Redesigning a nanobody against an archaeal aldo/keto reductase

The target is an aldo/keto reductase from Methanobacteriaceae.

Target sequence: MKKLGFGLMRLPLFDEGDYSSVNQDLVNQMVDLFMDNGFNYFDTGYVYLGGNSEKSFRKAVVERYSRDSYVIADKLPLFDFEDVGQMQVIFDKQLERCGVDYFDYYLLHNVSTMNSANFIKLIPLNLLGI

Starting nanobody, numbered sequentially from its first residue: QVQLVESGGGLVQPGGSLRLSCVASGFTDGIYLTNWFRQAPGKEREFVAGVLDLDDVTYYADSVKGRFTVSRDDAKNTVYLQMNSLKPEDTGVYYCKRSSLGSLSSLWGQGTQVTVSS

This is the structural model for those sequences.
């Protein structure tokens, strides 16, 4: 059986030039259809729609469905970080934006375009444990 | 050409304030992490503070928390470092460093001198 997920990288916008113009009513309807068909896997990212993807997920799913009814995957954006603390503040911001206490999956964004061994050295186990 | 130019350094007495600027030019539209570093004579370059383009996601070294504030002005392609309650230990050359999304490499500015002494 194929696994189907709801990706929040591209959402309906009232103004295609304005990432804050998410048509939230339409997103909510798309989520309801997805959930009504027995699916529950969602995927978002820190940089998606300038941060509005994570906020839209909060409004459409977290505020409207019980935590045990869905699965959420988020991603760490890849920069030349100086300190694990920089990753931690991003992770904490993502929890806040999404309105969740934890992610079911937390991925490395664009790992295929970077040396994965170096990136793994920078991600502490406690970040993944939170 | 792509470059970062720091300015705003100078000589200041202990307890004083300075605001440094990091002006970016020639960068494409994108999402950037901009970090401030400093280097005292004979010492290694050390991280001071950083800001990520999206939201006010900032991070500070313990030695400057509560005294320094990093901010952005996107219209001017500029990142600022407001330095208050300056101490002699803050003396050094201050550099900004910028990396783009998906890159483990960065571009450095040439630095601006900050001297804190009576």
């Amino acid at each position: 059986m194929k696994k189907l997920g709801f990706g929040l990288m591209r959402l309906p916008l009232f103004d295609e030039g304005d990432y804050s113009s998410v048509n939230q009513d339409l997103v909510n309807q798309m989520v309801d259809l997805f959930m009504d068909n027995g699916f529950n896997y969602f995927d978002t990212g820190y940089v998606y729609l300038g941060g509005n993807s994570e906020k839209s997920f909060r409004k459409a799913v977290v505020e409207r469905y019980s935590r045990d009814s869905y699965v959420i995957a988020d991603k760490l954006p890849l920069f030349d970080f100086e300190d694990v603390g920089q990753m931690q503040v991003i992770f904490d911001k993502q929890l806040e934006r999404c309105g969740v206490d934890y992610f079911d999956y937390y991925l490395l964004h664009n790992v295929s375009t970077m040396n994965s061994a170096n990136f793994i050295k920078l991600i502490p186990l406690n970040l993944l444990g939170i | 050409q792509v470059q970062l130019v720091e300015s705003g350094g100078g000589l200041v007495q202990p307890g004083g304030s300075l605001r440094l600027s990091c002006v970016a030019s020639g960068f494409t539209d994108g999402i950037y992490l901009t970090n401030w570093f400093r280097q005292a004579p004979g010492k290694e370059r050390e991280f001071v503070a950083g800001v990520l383009d999206l939201d006010d996601v900032t991070y500070y070294a313990d030695s400057v928390k509560g005294r320094f504030t990093v901010s952005r002005d996107d219209a001017k392609n500029t990142v600022y470092l407001q330095m208050n309650s300056l101490k002699p230990e803050d003396t050094g050359v201050y550099y900004c460093k910028r990396s783009s999304l998906g890159s483990l490499s960065s571009l450095w500015g040439q630095g601006t001198q900050v001297t804190v002494s009576s």

The structures and effects described here all come from a structure prediction model, and none has been confirmed by experiment.

The first round paired two substitutions in CDR3, L101P + L104R. Leu101 had packed against the target's Val47, Pro77 and Phe79, while Leu104 had rested on its Met114. The pair left predicted binding essentially unchanged, so the parent sequence stayed as it was. Pro101 kept only the contact with Phe79, and Arg104 found no steady partner. The contacts don't explain why losing this apolar packing cost so little.

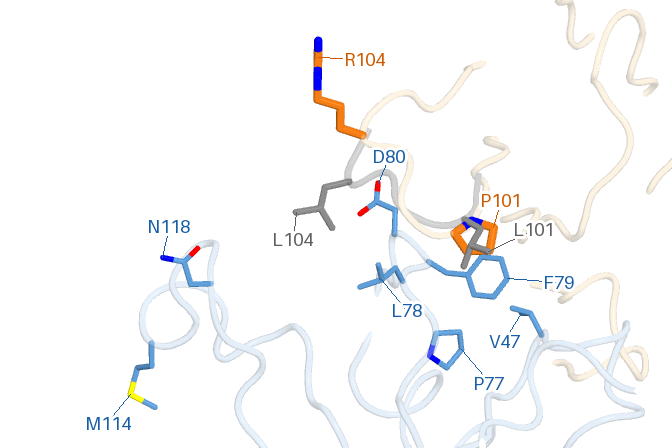
L101P and L104R in CDR3, near the target's Val47, Phe79 and Met114, with the old side chains in gray, the new ones in orange and the target's residues in blue. Each close-up shows one of several predicted models, with close polar atoms joined by dashes; only those that persist from model to model count as bonds in the text.

Next came Y32F in CDR1. Tyr32 sat at the edge of the interface, only grazing the target's Phe79. No change in binding was predicted, and Tyr32 was retained. Phe32 made the same light contact. The substitution removes a hydroxyl and keeps the aromatic ring, and that hydroxyl had no partner on the target to lose, which probably accounts for the result.

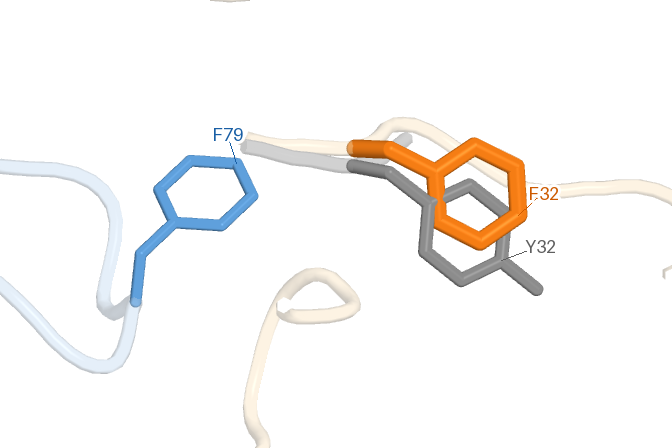
Y32F in CDR1, beside the target's Phe79.

The third round tested S99Y in CDR3. Ser99 had packed against the target's Asp80 and hydrogen-bonded to that residue's backbone. Predicted binding held level, and the parent sequence was kept. Tyr99 packed on both Phe79 and Asp80, but the serine's hydrogen bond was gone, as was the backbone pairing between the binder's Gly102 and the target's Leu78. The added aromatic contact may have offset those lost polar ones.

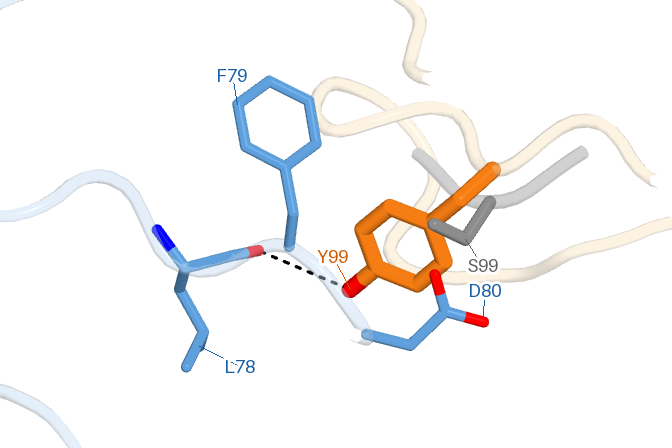
S99Y in CDR3, near the target's Leu78, Phe79 and Asp80.

Two more CDR3 serines were then replaced together, S100Y + S103R. Ser100 lay loosely against the target's Leu78 and Phe79, and Ser103 against the same two residues and Asp80. The pair made no real difference to predicted binding and was not carried forward. Both new side chains, though much larger, touched the target as lightly as the serines had. Extra size probably helps little where a side chain doesn't settle against the surface.

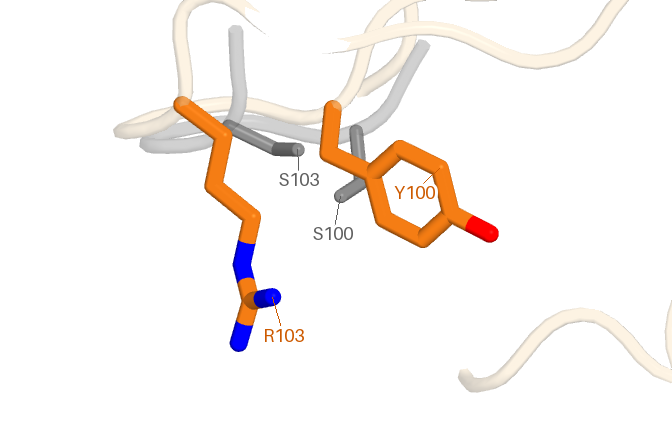
S100Y and S103R in CDR3, with no target residue close enough to be drawn.

The fifth round combined L52I in CDR2 with L101Y in CDR3. Leu52 had packed on the target's Tyr46, Phe79 and Ile90, and Leu101 on Val47, Pro77 and Phe79. Together they gave a predicted gain, and both became part of the parent sequence. Ile52 kept Phe79 and Ile90 but gave up Tyr46, while Tyr101 held all three of the leucine's contacts. An aromatic ring suits this apolar patch, which may have helped, but the round cannot say which substitution mattered.

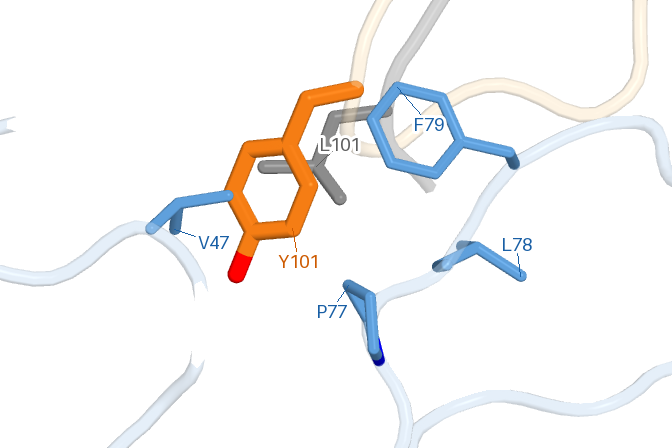
L101Y in CDR3, against the target's Val47, Pro77, Leu78 and Phe79.

With that pair in place, S106A removed a hydroxyl near the end of CDR3. Ser106 had hydrogen-bonded to the target's Asp80. Predicted binding stayed where it was, and Ser106 remained. Ala106 could only brush against Asp80, and Ser99's hydrogen bond to the backbone of Asp80 disappeared as well. Asp80 still had the binder's Lys97 as a charged partner, which may be why these losses mattered so little.

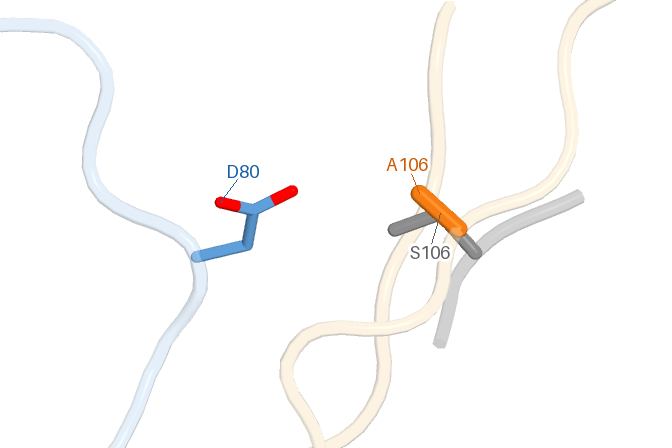
S106A in CDR3, beside the target's Asp80.

T58W followed, in CDR2. Thr58 lay at the margin, making slight contact with the target's Val89. This substitution had no appreciable predicted effect, and the threonine stayed. Trp58 met Val89 just as loosely, despite its far larger aromatic surface. A bulky side chain that finds nothing firm to pack against probably has little to offer.

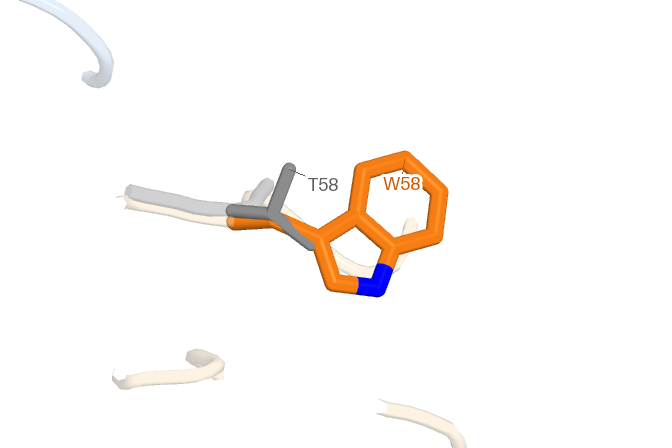
T58W in CDR2, with no target residue close enough to be drawn.

The eighth round, L54F, also fell in CDR2. Leu54 had packed on the target's Tyr46, Val47 and Gly50, and its backbone had hydrogen-bonded to Tyr46. Predicted binding neither rose nor fell, so Leu54 was kept. Phe54 covered the same three residues without the backbone hydrogen bond, and several neighboring contacts shifted. Both side chains are large and apolar, so this pocket can plausibly accept either.

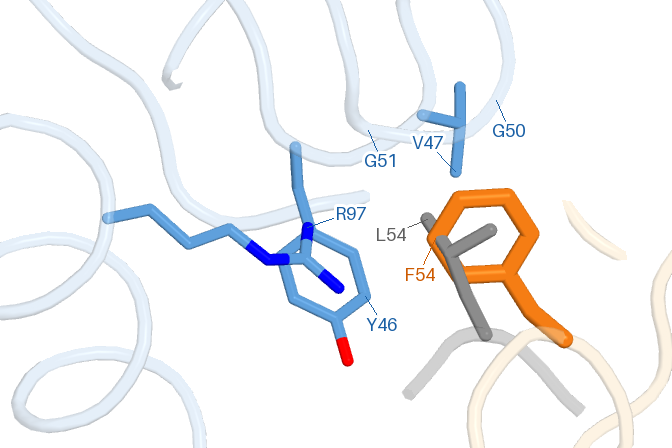
L54F in CDR2, among the target's Tyr46, Val47, Gly50, Gly51 and Arg97.

V57L then lengthened an apolar side chain in CDR2. Val57 had packed on the target's Val89 and Lys93. The substitution was predicted to boost binding, and Leu57 joined the parent sequence. It kept both contacts and added Ile90. Nearby, Asp55 picked up a hydrogen bond to Tyr46, while Leu54's backbone bond to that residue was lost. The likeliest reason is that a longer apolar side chain covers more of the helix's greasy surface.

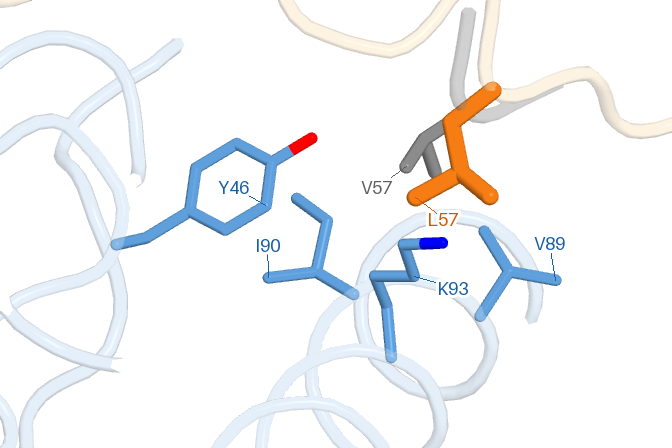
V57L in CDR2, near the target's Tyr46, Val89, Ile90 and Lys93.

D55Q + G102I changed one residue in CDR2 and one in CDR3. Asp55 formed a salt bridge with the target's Arg97, hydrogen-bonded to Tyr46, and packed on Tyr46 and Lys93. Gly102 paired backbone to backbone with Leu78. The combination brought a predicted loss, and neither substitution was kept. Gln55 still touched Lys93 and Arg97 but, being uncharged, could not form the salt bridge, and Ile102 no longer paired with Leu78. Either change could be responsible.

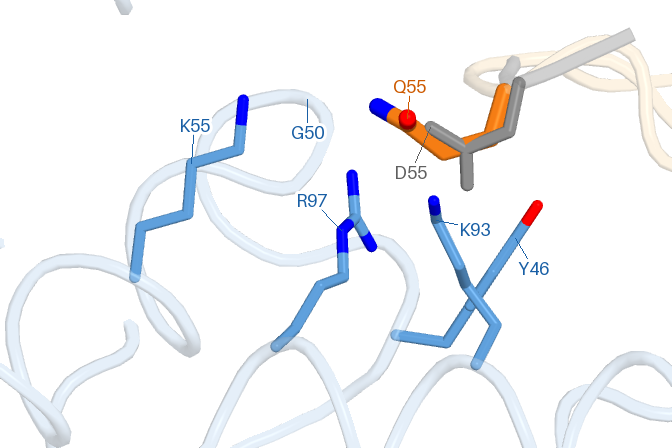
D55Q in CDR2, near the target's Tyr46, Lys93 and Arg97.

L33F + S105R came next, in CDR1 and CDR3. Leu33 had packed on the target's Phe79 and Phe81, while Ser105 had no steady contact. Binding was predicted to weaken, and the parent sequence was left alone. Phe33 touched Phe79, Asp80 and Gln86 but lost Phe81, and the neighboring Asn35 lost its hydrogen bond to Gln86. Arg105 still reached nothing steady. The bulkier ring at position 33 may have crowded its surroundings, though the two substitutions were not tested apart.

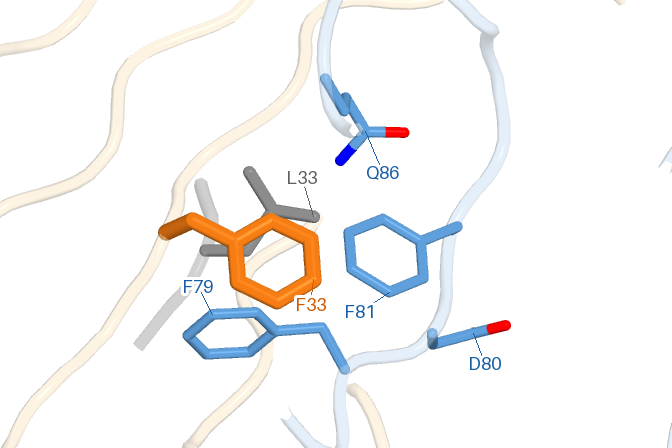
L33F in CDR1, near the target's Phe79, Asp80, Phe81 and Gln86.

Position 33 was tried again in L33R + Y101H. Leu33 still packed on the target's Phe79 and Phe81, and Tyr101 on Val47, Pro77 and Phe79. The result was a large predicted loss, and both substitutions were dropped. Arg33 gained hydrogen bonds to Gln86 and to the backbone of Asp80, and His101 gained one to the backbone of Leu78. Yet contact with Phe81 vanished, as did Asn35's bond to Gln86. Placing a charge in a largely apolar spot is a plausible cause, though the pair leaves the blame undivided.

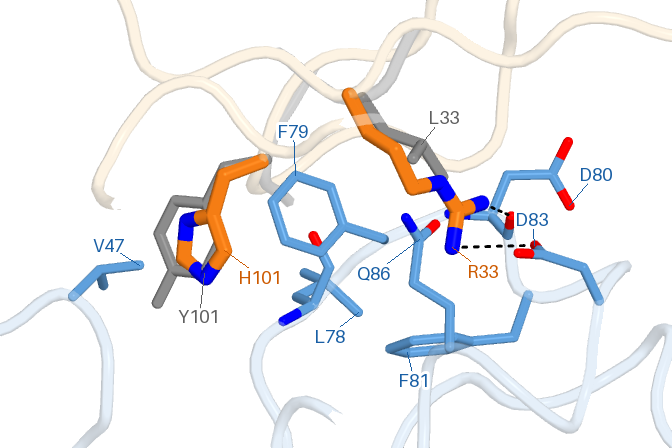
L33R in CDR1 and Y101H in CDR3, near the target's Val47, Leu78, Phe79, Asp80 and Gln86.

D55L tested position 55 alone. Asp55 still held its salt bridge to the target's Arg97, its hydrogen bond to Tyr46, and its packing on Tyr46 and Lys93. Predicted binding dropped sharply, and Asp55 was retained. Leu55 kept only a packing contact with Arg97. An apolar side chain cannot answer the positive charges of Lys93 and Arg97, which probably explains much of the loss.

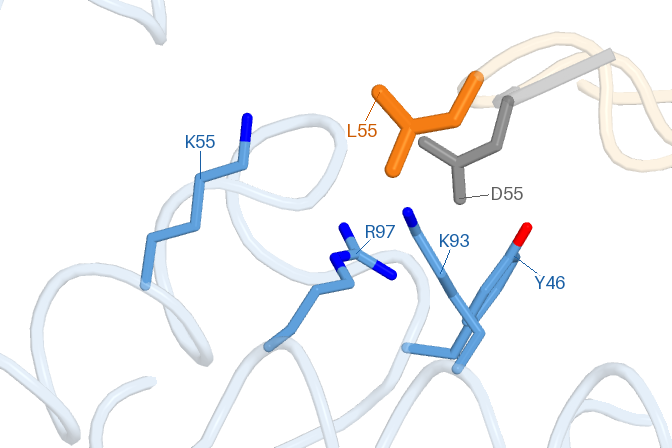
D55L in CDR2, near the target's Tyr46, Lys93 and Arg97.

The same position changed again in D55P + T58I. Asp55 had the polar and charged contacts just described, and Thr58 only skimmed the target's Val89. The pair was predicted to diminish binding and was set aside. Pro55 packed on Lys93 and made a backbone hydrogen bond to Tyr46, but the salt bridge to Arg97 was gone; Ile58 had no steady contact. New backbone hydrogen bonds from Asp53 and Leu54 evidently did not compensate. Losing the negative charge is again a reasonable suspect.

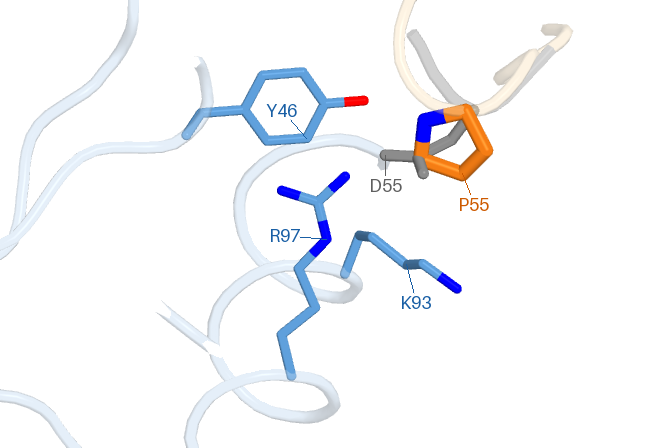
D55P in CDR2, near the target's Tyr46, Lys93 and Arg97.

Y101D returned to CDR3. Tyr101 had packed on the target's Val47, Pro77 and Phe79. Swapping its ring for a small acid produced no meaningful predicted change, and the tyrosine stayed. Asp101 still touched all three residues and added a hydrogen bond to the backbone of Leu78. That new polar contact may have made up for the lost aromatic surface.

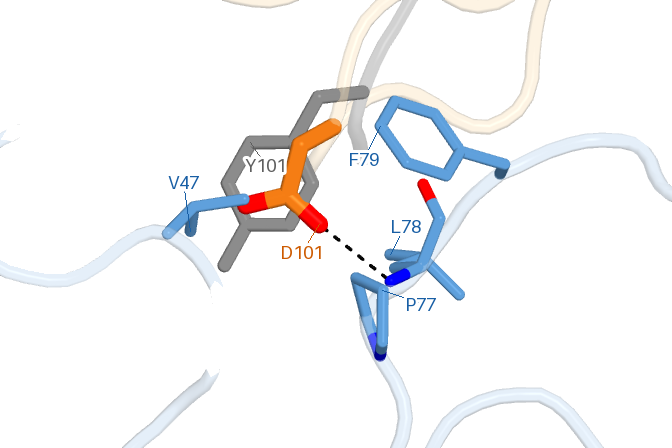
Y101D in CDR3, near the target's Val47, Pro77, Leu78 and Phe79.

S103F put an aromatic ring at a CDR3 position where serine had only skirted the target's Leu78, Phe79 and Asp80. Predicted binding was unmoved, and Ser103 was kept. Phe103 came near the same residues and Met114 but packed firmly on none of them, so its extra apolar surface probably went largely unused.

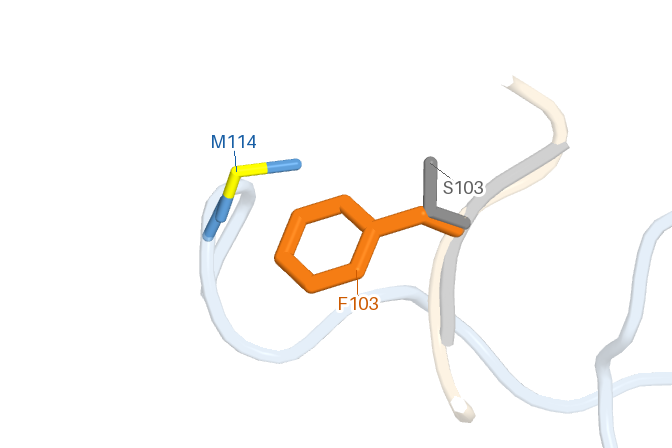
S103F in CDR3, near the target's Met114.

The best design overall was therefore the parent sequence set by V57L, which carries L52I, V57L and L101Y. Its predicted gain over the starting nanobody was large, though the modelled interface is only moderately confident.

Final nanobody: QVQLVESGGGLVQPGGSLRLSCVASGFTDGIYLTNWFRQAPGKEREFVAGVIDLDDLTYYADSVKGRFTVSRDDAKNTVYLQMNSLKPEDTGVYYCKRSSYGSLSSLWGQGTQVTVSS

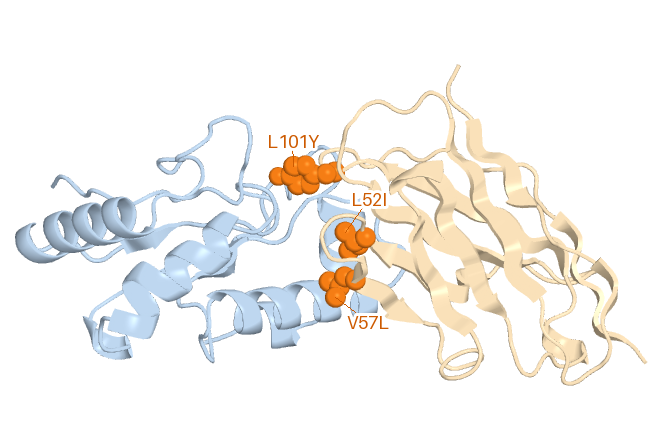
The whole final complex, with the target in pale blue, the nanobody in pale orange, and the side chains that differ from the start as orange spheres.

What does this target want from a binder? The predictions most clearly favor an acid at position 55, facing the target's Lys93 and Arg97. Leucine there, tested alone, was costly, and glutamine and proline also lost ground, though each had a companion substitution. At position 57, a long apolar side chain is favored over a shorter one, because it covers Val89, Ile90 and the neighboring Lys93. Position 54 needs apolar bulk against Tyr46, Val47 and Gly50, and leucine and phenylalanine served equally well.

Leucine looks best at position 33, beside Phe79 and Phe81, and larger or charged replacements are best avoided, although both were tried only in pairs. Position 101 is more forgiving: tyrosine arrived in a winning pair, but aspartate matched it. Isoleucine at position 52 came in that same pair, so its own value is unknown. Keeping Gly102 is prudent, since its backbone pairs with Leu78, but its replacement was never isolated.

Lys97 bridges the target's Asp80 and Glu82, and Tyr59 bonds to Asp83. Neither was varied, so their importance is inferred from contacts alone. Around them, the hydrogen bonds of Ser99 and Ser106 to Asp80 seem dispensable one at a time. Finally, adding bulk at the rim, at positions 58, 100 or 103, is not expected to help unless the new side chain finds something firm to pack against.